Mutating a nanobody against a Paludisphaera DUF6678 family protein

Target, a DUF6678 family protein from Paludisphaera: MRAQERELEAWRRYVARENLVSAMNATKWREATEAMRGLAGGPPGFRIKDLQGLEPGPATVDREWIYHPRPWETIEWLDIGPDLRRDEIIATLKKVGAPISLEGGRVRIWGWLRPGVAPAFL

Starting nanobody, numbered sequentially along the chain: QVQLQESGGGLVQPGGSLRLSCAASGDISSFKSLGWYRQSPGKQRELVATINSSGHKFHVYSVKGRFTISRENAKNAWYLQMNSLKPEDTGVYYCHAAFRSGSDSWGQGTQVTVSS

Computed backbone of the complex, before any changes:
């Protein structure tokens, strides 16, 4: 409880200090996660960049859309794919209303925007 | 050195409408993205809507169908039409421009208050 409380306070200070702009909330992350888990053929592979975390390696792939050790609101961005169902993934996430762009063959969901970042939202 | 100024904020009842305007002090023809953001008390600034240089619009889910971003081609201005306003839309609204150079500009904000 105390460790989790300290982590939340540090996160809030970081967000304020860096002037980060929110693009998602817990509800929207849950809806996006549920939508991806419900795709025909099973959940797509993804990788996460957390706030203050390292960028994931090029080979990083996770398929467990129900597990994240920190609150979903701490995700800076999440990349999906590459996946042959890209058009279906895009259409599904548009219905959810998630802020997405194409990044090097992957579909990126944006959780936070840093100063000067202006993704080409779909 | 483009400067942005919002206008059109105010006090409105739930279900009401407002139209926000952003006026730019200089040429914005090199823009990559124009946008509207908002910040409620005690919360972080959040994305509301963007329009890119090809005219493609994006609206976050919480405002989709209620808010519309637009731009006038002949003017250095863009707008946010806000319909069916809810108390949770209350906040300071900022306009934003991102340019192909990588630079960006923010307005100083206009208050929107939705209250009975």
């Amino acid at each position: 409880m105390r460790a989790q409380e300290r982590e939340l306070e540090a996160w809030r200070r970081y967000v304020a200090r860096e002037n980060l702009v929110s693009a998602m909330n817990a509800t929207k992350w849950r809806e996006a996660t549920e939508a991806m888990r419900g795709l025909a053929g099973g959940p797509p592979g993804f990788r996460i960049k957390d706030l203050q975390g390292l960028e994931p390696g090029p080979a990083t792939v996770d398929r467990e859309w129900i597990y994240h050790p920190r609150p979903w609101e701490t995700i800076e961005w999440l990349d999906i794919g590459p996946d042959l169902r890209r058009d279906e993934i895009i259409a599904t996430l548009k219905k959810v209303g998630a802020p997405i762009s194409l990044e090097g063959g992957r579909v990126r969901i944006w959780g936070w925007l840093r100063p000067g970042v202006a993704p080409a939202f779909l | 050195q483009v400067q942005l100024q919002e206008s059109g904020g105010g006090l409105v009842q739930p279900g009401g409408s407002l139209r926000l305007s952003c006026a730019a002090s200089g040429d914005i023809s090199s823009f990559k993205s124009l946008g509207w953001y908002r910040q409620s008390p005690g919360k972080q600034r959040e994305l509301v809507a963007t329009i890119n240089s090809s005219g493609h619009k994006f609206h976050v889910y919480s405002v989709k169908g209620r808010f519309t971003i637009s731009r006038e081609n002949a003017k250095n201005a863009w707008y946010l039409q806000m319909n069916s306003l809810k108390p949770e839309d209350t906040g300071v609204y900022y306009c934003h421009a991102a340019f192909r150079s990588g630079s960006d500009s923010w307005g100083q904000g206009t208050q929107v208050t939705v209250s009975s």

All structures and outcomes described here were predicted by computer, and none was checked in the lab.

1. The first candidate combined S33H in CDR1 with A98R in CDR3, and the pair was expected to hurt badly. In the starting nanobody, Ser33 and Ala98 each just grazed the target's Ala118. With histidine and arginine in their places, no reliable binding pose emerged. Two larger side chains near the same target residue may have crowded it, although neither could be blamed individually. The starting design remained the current lead.

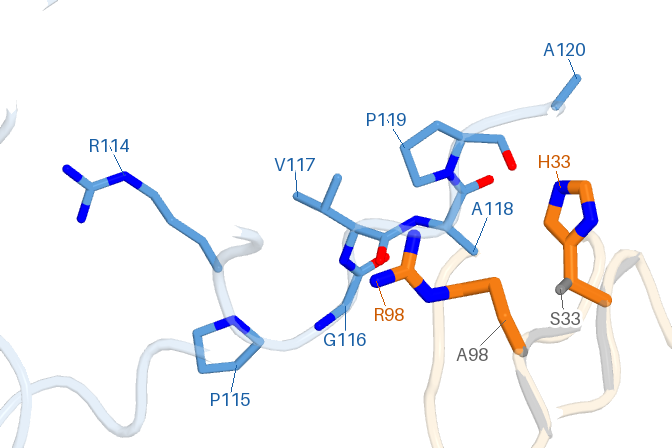
S33H and A98R are overlaid on the earlier pose near target Gly116, Ala118 and Pro119, with old side chains in gray, new ones in orange and target residues in blue. Only one of the repeated predictions is pictured each time, with dashes for its possible hydrogen bonds; only those that persist from model to model count as bonds in the text.

2. T50I, in CDR2, was expected to hurt severely. The binder's Thr50 had only brushed the target's Phe121, yet the isoleucine version could not be placed on the target with confidence. A more hydrophobic residue beside an aromatic ring can look attractive, but this swap also removes a hydroxyl and adds bulk, and either might have mattered. Threonine stayed.

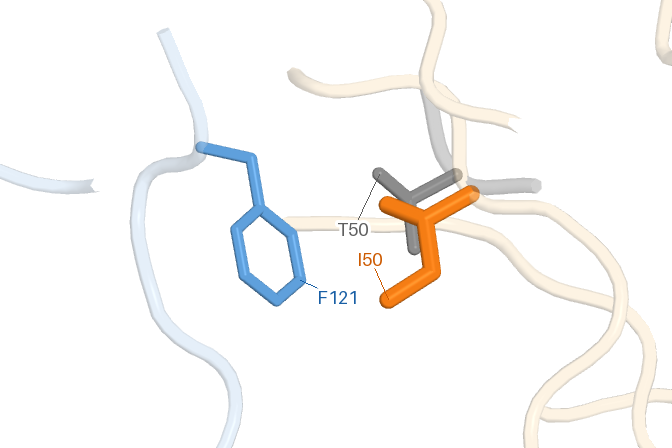
The T50I mutation is shown beside the target's Phe121.

3. The CDR3 mutation G102H was expected to make little difference. Glycine had made only glancing contact with the target's Gly116, and histidine did the same. The position seemed to have room for a ring without offering it a useful partner, and the mutation was not kept.

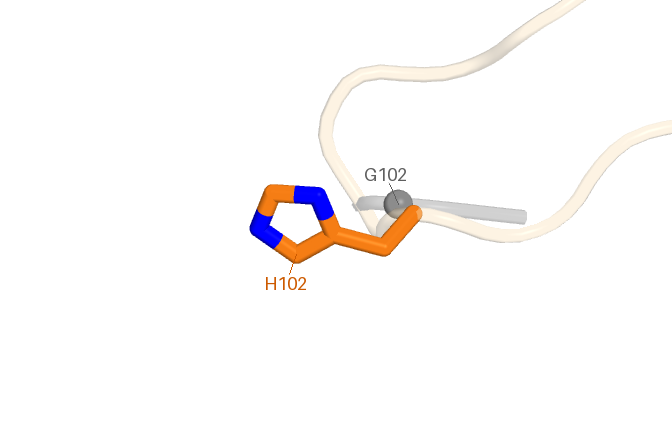
G102H is shown with no target residue near enough to draw.

4. Next came K32F in CDR1 with H56F in CDR2, a combination expected to hurt a great deal. The binder's Lys32 had rested against target Ala118, while its His56 had hydrogen-bonded to the backbone of target Phe121 and leaned on the adjacent Leu122. The double mutant had no dependable pose. Phenylalanine cannot supply that side-chain hydrogen bond, which was one possible cause, but the ring at position 32 could also have been responsible. Both were dropped.

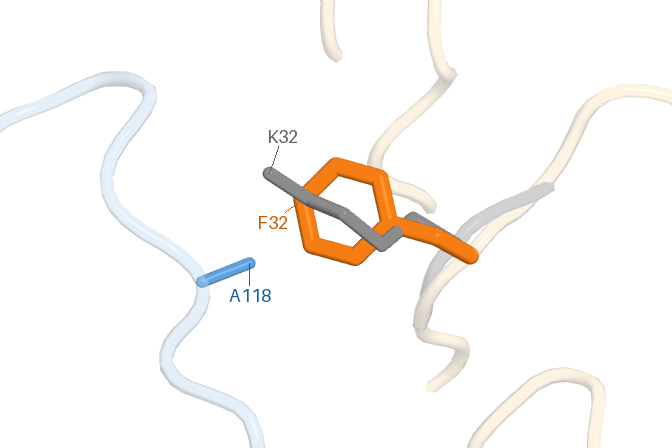
K32F is laid onto the earlier pose next to the target's Ala118.

5. Pairing F58L in CDR2 with D104E in CDR3 was expected to hurt heavily. The binder's Phe58 had nestled against the target's Ala98, Pro99 and Phe121, and its Asp104 had hydrogen-bonded to the backbone of target Gly116. Both swaps look conservative, but one removes a flat aromatic face and the other moves a carboxylate farther out. Either could have explained why no convincing complex was predicted, and the current lead stood.

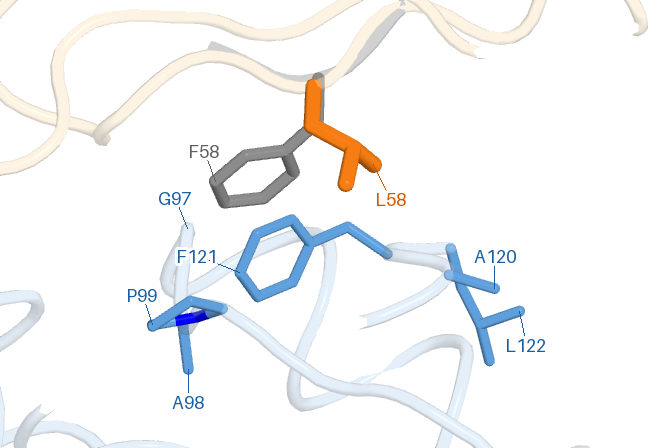
F58L is superimposed on the earlier pose among target residues including Gly97, Ala98, Pro99 and Phe121.

6. A98G, in the binder's CDR3, was expected to help. Alanine and glycine both merely skimmed the target's Ala118, and the contacts changed elsewhere. Binder Asn52 now lay against target Ala120 and hydrogen-bonded to the backbone of target Phe121, and binder Phe58 reached target Gly97. Meanwhile, the framework's Trp106 lost its contact with target Val21. Removing a methyl group, or freeing the backbone, may have let CDR2 settle closer. This candidate became the current lead.

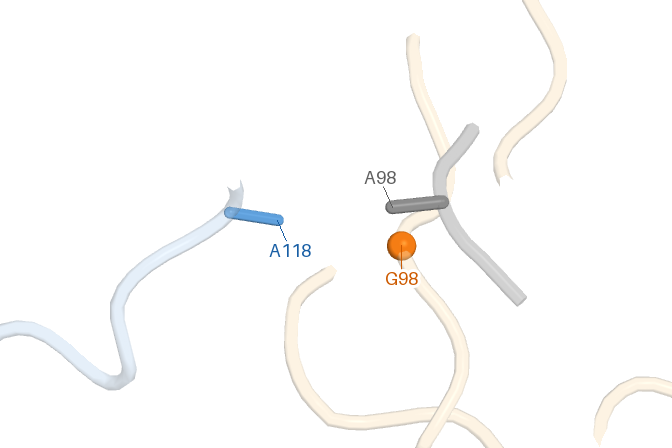
The binder's A98G mutation is shown with the target's Ala118.

7. In CDR2, N52I was expected to hurt. The binder's Asn52 had been touching target Ala120 and bonding to the backbone of target Phe121, whereas the isoleucine candidate gave no trustworthy pose. Isoleucine is nonpolar and branches at its beta carbon, close to the main chain, so it may have fitted poorly against this stretch of target backbone. It was discarded.

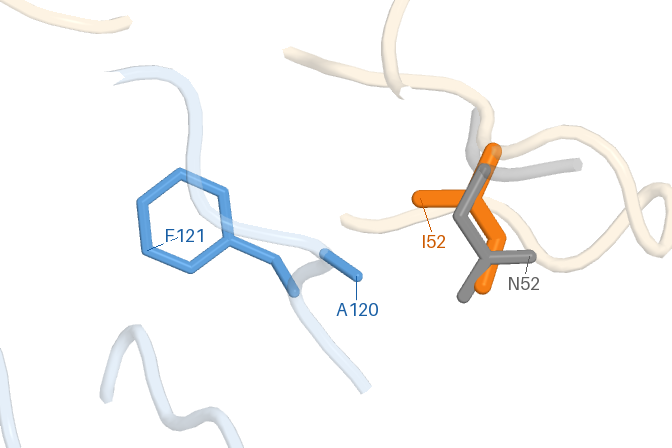
N52I is shown alongside target Ala120 and Phe121.

8. Two CDR2 mutations, T50I and H56L, were together expected to hurt sharply. In the current lead, Thr50 sat against target Phe121, and His56 now only grazed target Phe121 and Leu122. After the swaps, the binding pose was uncertain. T50I had already been damaging alone in the starting design, so the result said little about leucine at position 56. Neither was carried forward.

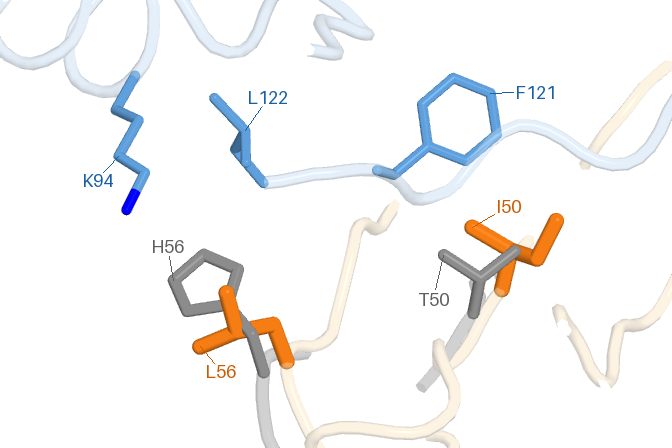
H56L and T50I are shown with the target's Lys94, Phe121 and Leu122.

9. T50I by itself, this time on the Gly98 lead, was expected to hurt greatly. Where the binder's threonine had pressed against target Phe121, isoleucine again left no credible pose. This mutation was therefore enough to account for the previous setback. The repeated result suggested a need for threonine's size or its hydroxyl, and Thr50 was retained.

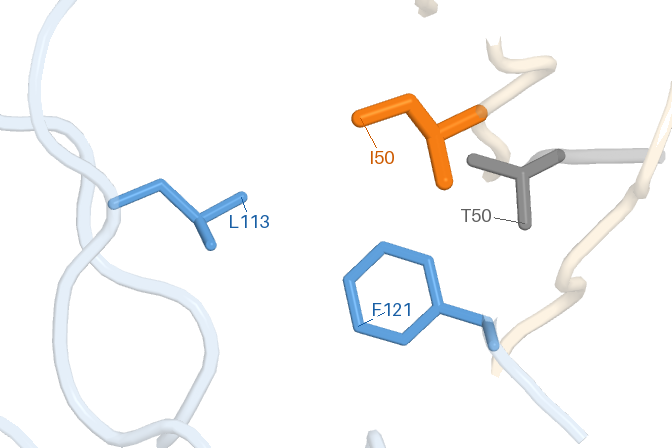
T50I is shown near target Leu113 and Phe121.

10. With K57R in CDR2, the expected effect was about neutral. Lysine and arginine each made only marginal contact with the target's Leu122. Exchanging one long, positively charged side chain for another apparently mattered little at the rim of the interface, and the current lead kept its lysine.

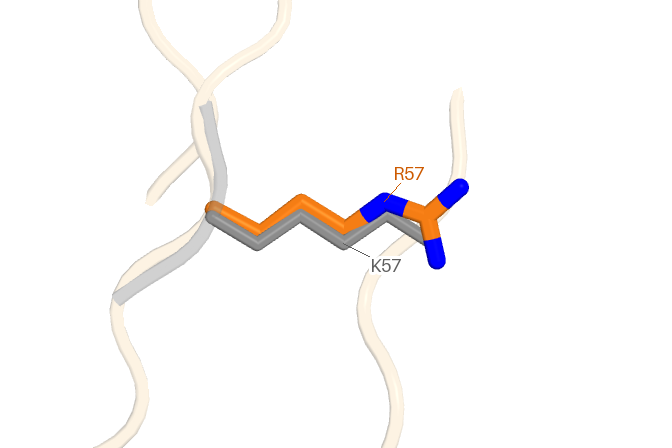
K57R appears with no target residue close enough to be included.

11. H56N, also in CDR2, was expected to help. Histidine had only skirted the target's Phe121 and Leu122, while asparagine settled against Leu122. The binder's Lys32 also picked up a contact with target Pro119. A smaller polar side chain may have allowed a closer fit at the end of the target chain. Asn56 joined Gly98 in the current lead.

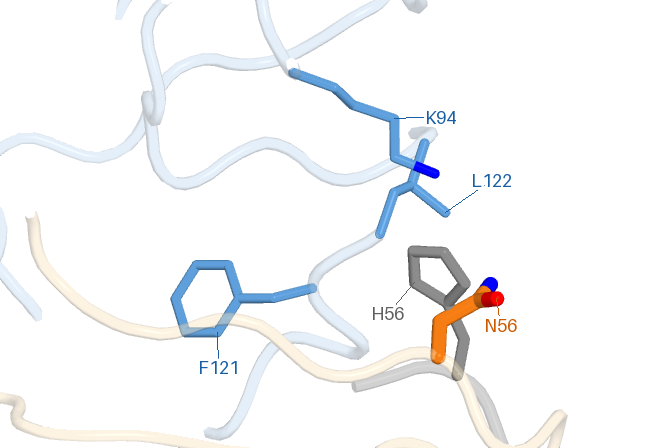
H56N is shown with target Lys94, Phe121 and Leu122.

12. The CDR2 mutation F58M was expected to hurt substantially. Phenylalanine had spanned the target's Gly97, Ala98, Pro99 and Phe121, but methionine held only Pro99 and Phe121. Binder Lys32 shifted from target Pro119 to Ala118, and binder Lys64 gained a hydrogen bond to the backbone of target Lys94, which did not make up the loss. A flexible hydrophobic chain seemed unable to cover this patch as a broad ring did, so Phe58 stayed.

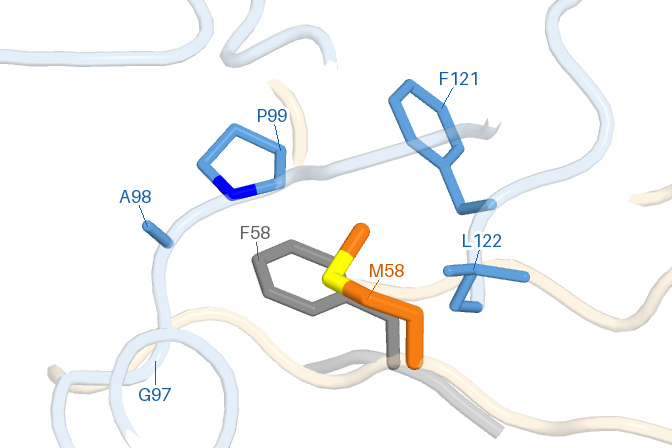
F58M is shown among the target's Gly97, Ala98, Pro99, Phe121 and Leu122.

13. A candidate carrying N52S in CDR2 and D104N in CDR3 was expected to help. Binder Ser52 kept the contact with target Ala120 but gave up asparagine's hydrogen bond to the Phe121 backbone. Binder Asn104 rested against target Gly116, which aspartate had by then only been brushing. A more compact residue at 52, a neutral one at 104, or both could have improved the fit. Evidently the lost hydrogen bond was dispensable in this setting. Both mutations entered the current lead.

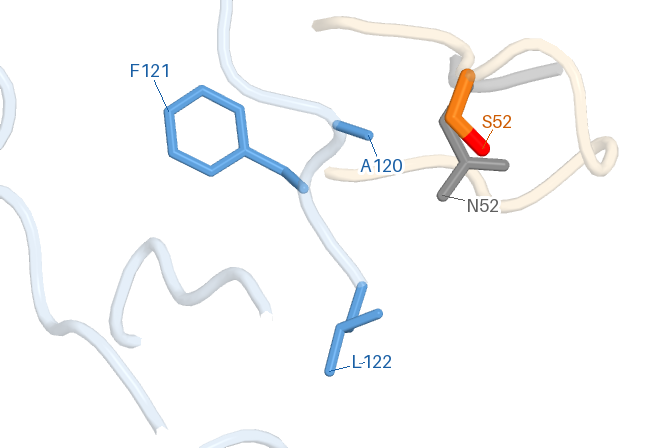
N52S is shown next to target Ala120, Phe121 and Leu122.

14. Combining F58N in CDR2 with the CDR3 reversion N104D was expected to hurt badly. Binder Phe58 had covered target Gly97, Ala98, Pro99 and Phe121, and binder Asn104 had met target Gly116. The new candidate had no well-defined pose. Given the F58M result, putting a small polar residue on that largely nonpolar patch was the likelier cause, although the restored charge at 104 may have contributed. The current lead was unchanged.

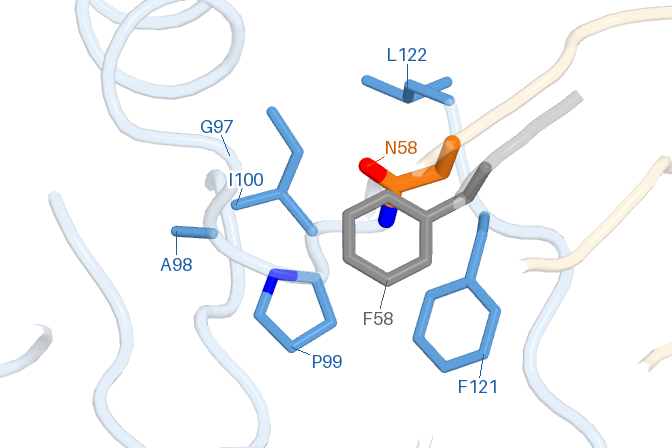
F58N is shown with target residues including Gly97, Ala98, Pro99 and Phe121.

15. S30N, in CDR1, was expected to leave things much as they were. Neither serine nor asparagine made a lasting contact with the target, which probably explained why exchanging these polar residues had so little effect. The mutation was not adopted.

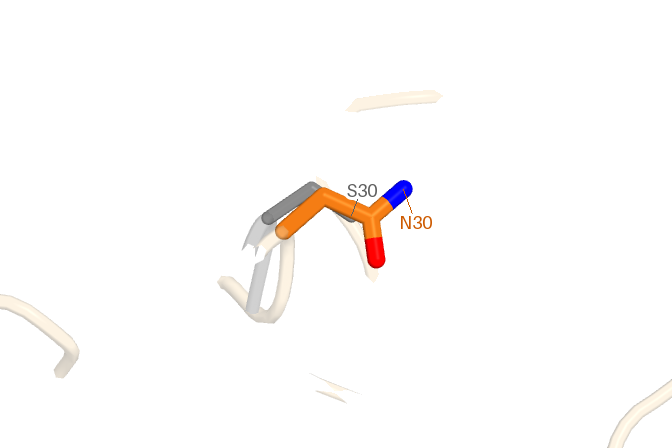
S30N is shown without any target residue in drawing range.

16. The CDR2 mutation S52T was expected to hurt. Threonine touched the target's Ala120 just as serine had, but the binder's Ser33 lost its hydrogen bond to the backbone of target Pro119. The extra methyl group may have nudged the neighboring loop or the target out of position. Together with N52I, this suggested that beta-branched side chains suited position 52 poorly. Serine was kept.

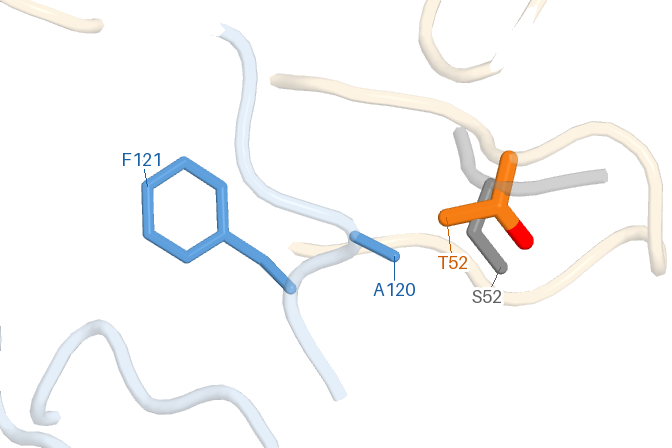
S52T is shown beside the target's Ala120 and Phe121.

The best design overall was candidate 13, which carried N52S, H56N, A98G and D104N. It was predicted to be far better than the starting nanobody, though confidence in its modelled interface was only moderate.

Final nanobody: QVQLQESGGGLVQPGGSLRLSCAASGDISSFKSLGWYRQSPGKQRELVATISSSGNKFHVYSVKGRFTISRENAKNAWYLQMNSLKPEDTGVYYCHAGFRSGSNSWGQGTQVTVSS

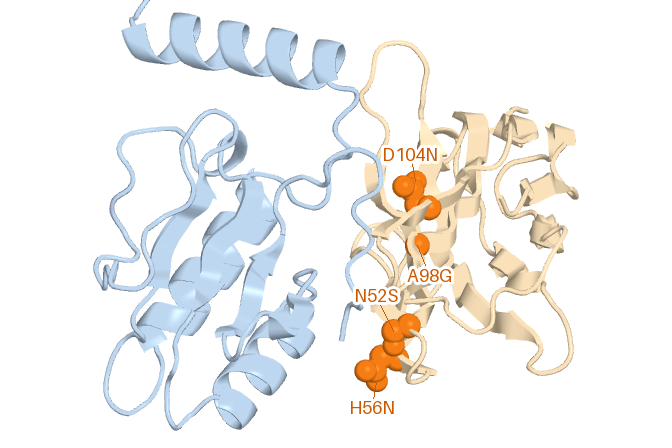
The whole final complex is shown with the target in pale blue, the binder in pale orange and the side chains that differ from the start as orange spheres.

The predictions favored a binder that fitted closely along the target's terminal loop, from Gly116 to Leu122. In the final model, the binder's Asn104 met target Gly116, and its Lys32 met target Pro119. Its Ser33 touched target Ala118 and hydrogen-bonded to the Pro119 backbone. In CDR2, Thr50, Ser52 and Asn56 lay against target Phe121, Ala120 and Leu122, respectively, while Phe58 bridged target Phe121 and the loop from Gly97 to Pro99.

The nanobody's framework supplied the rest of the interface. Its Arg45 and Leu47 formed main-chain hydrogen bonds with target Ser22, and Leu47 also contacted target Ala23 and Phe121. Binder Tyr37 and Arg45 touched target Val21, binder Gln44 met target Val15 and Trp112, and binder Tyr61 rested on target Lys28. These framework positions were never mutated, so their side-chain preferences remained open.

Among the binder residues tried, the predictions most clearly favored an aromatic phenylalanine at 58, threonine at 50, glycine at 98 and a compact polar asparagine at 56. They also favored a small, unbranched serine at 52 with a neutral asparagine at 104, a gain seen only as a pair. They argued against giving up the ring at 58, placing isoleucine at 50 or adding beta branching at 52. Bulky replacements at 32, 33, 56 and 98 also looked risky, though they appeared only in double mutants, and the swaps at 30, 57 and 102 offered no gain. Overall, the models preferred one aromatic anchor with small, mostly polar neighbors over extra hydrophobic bulk along the target's loop.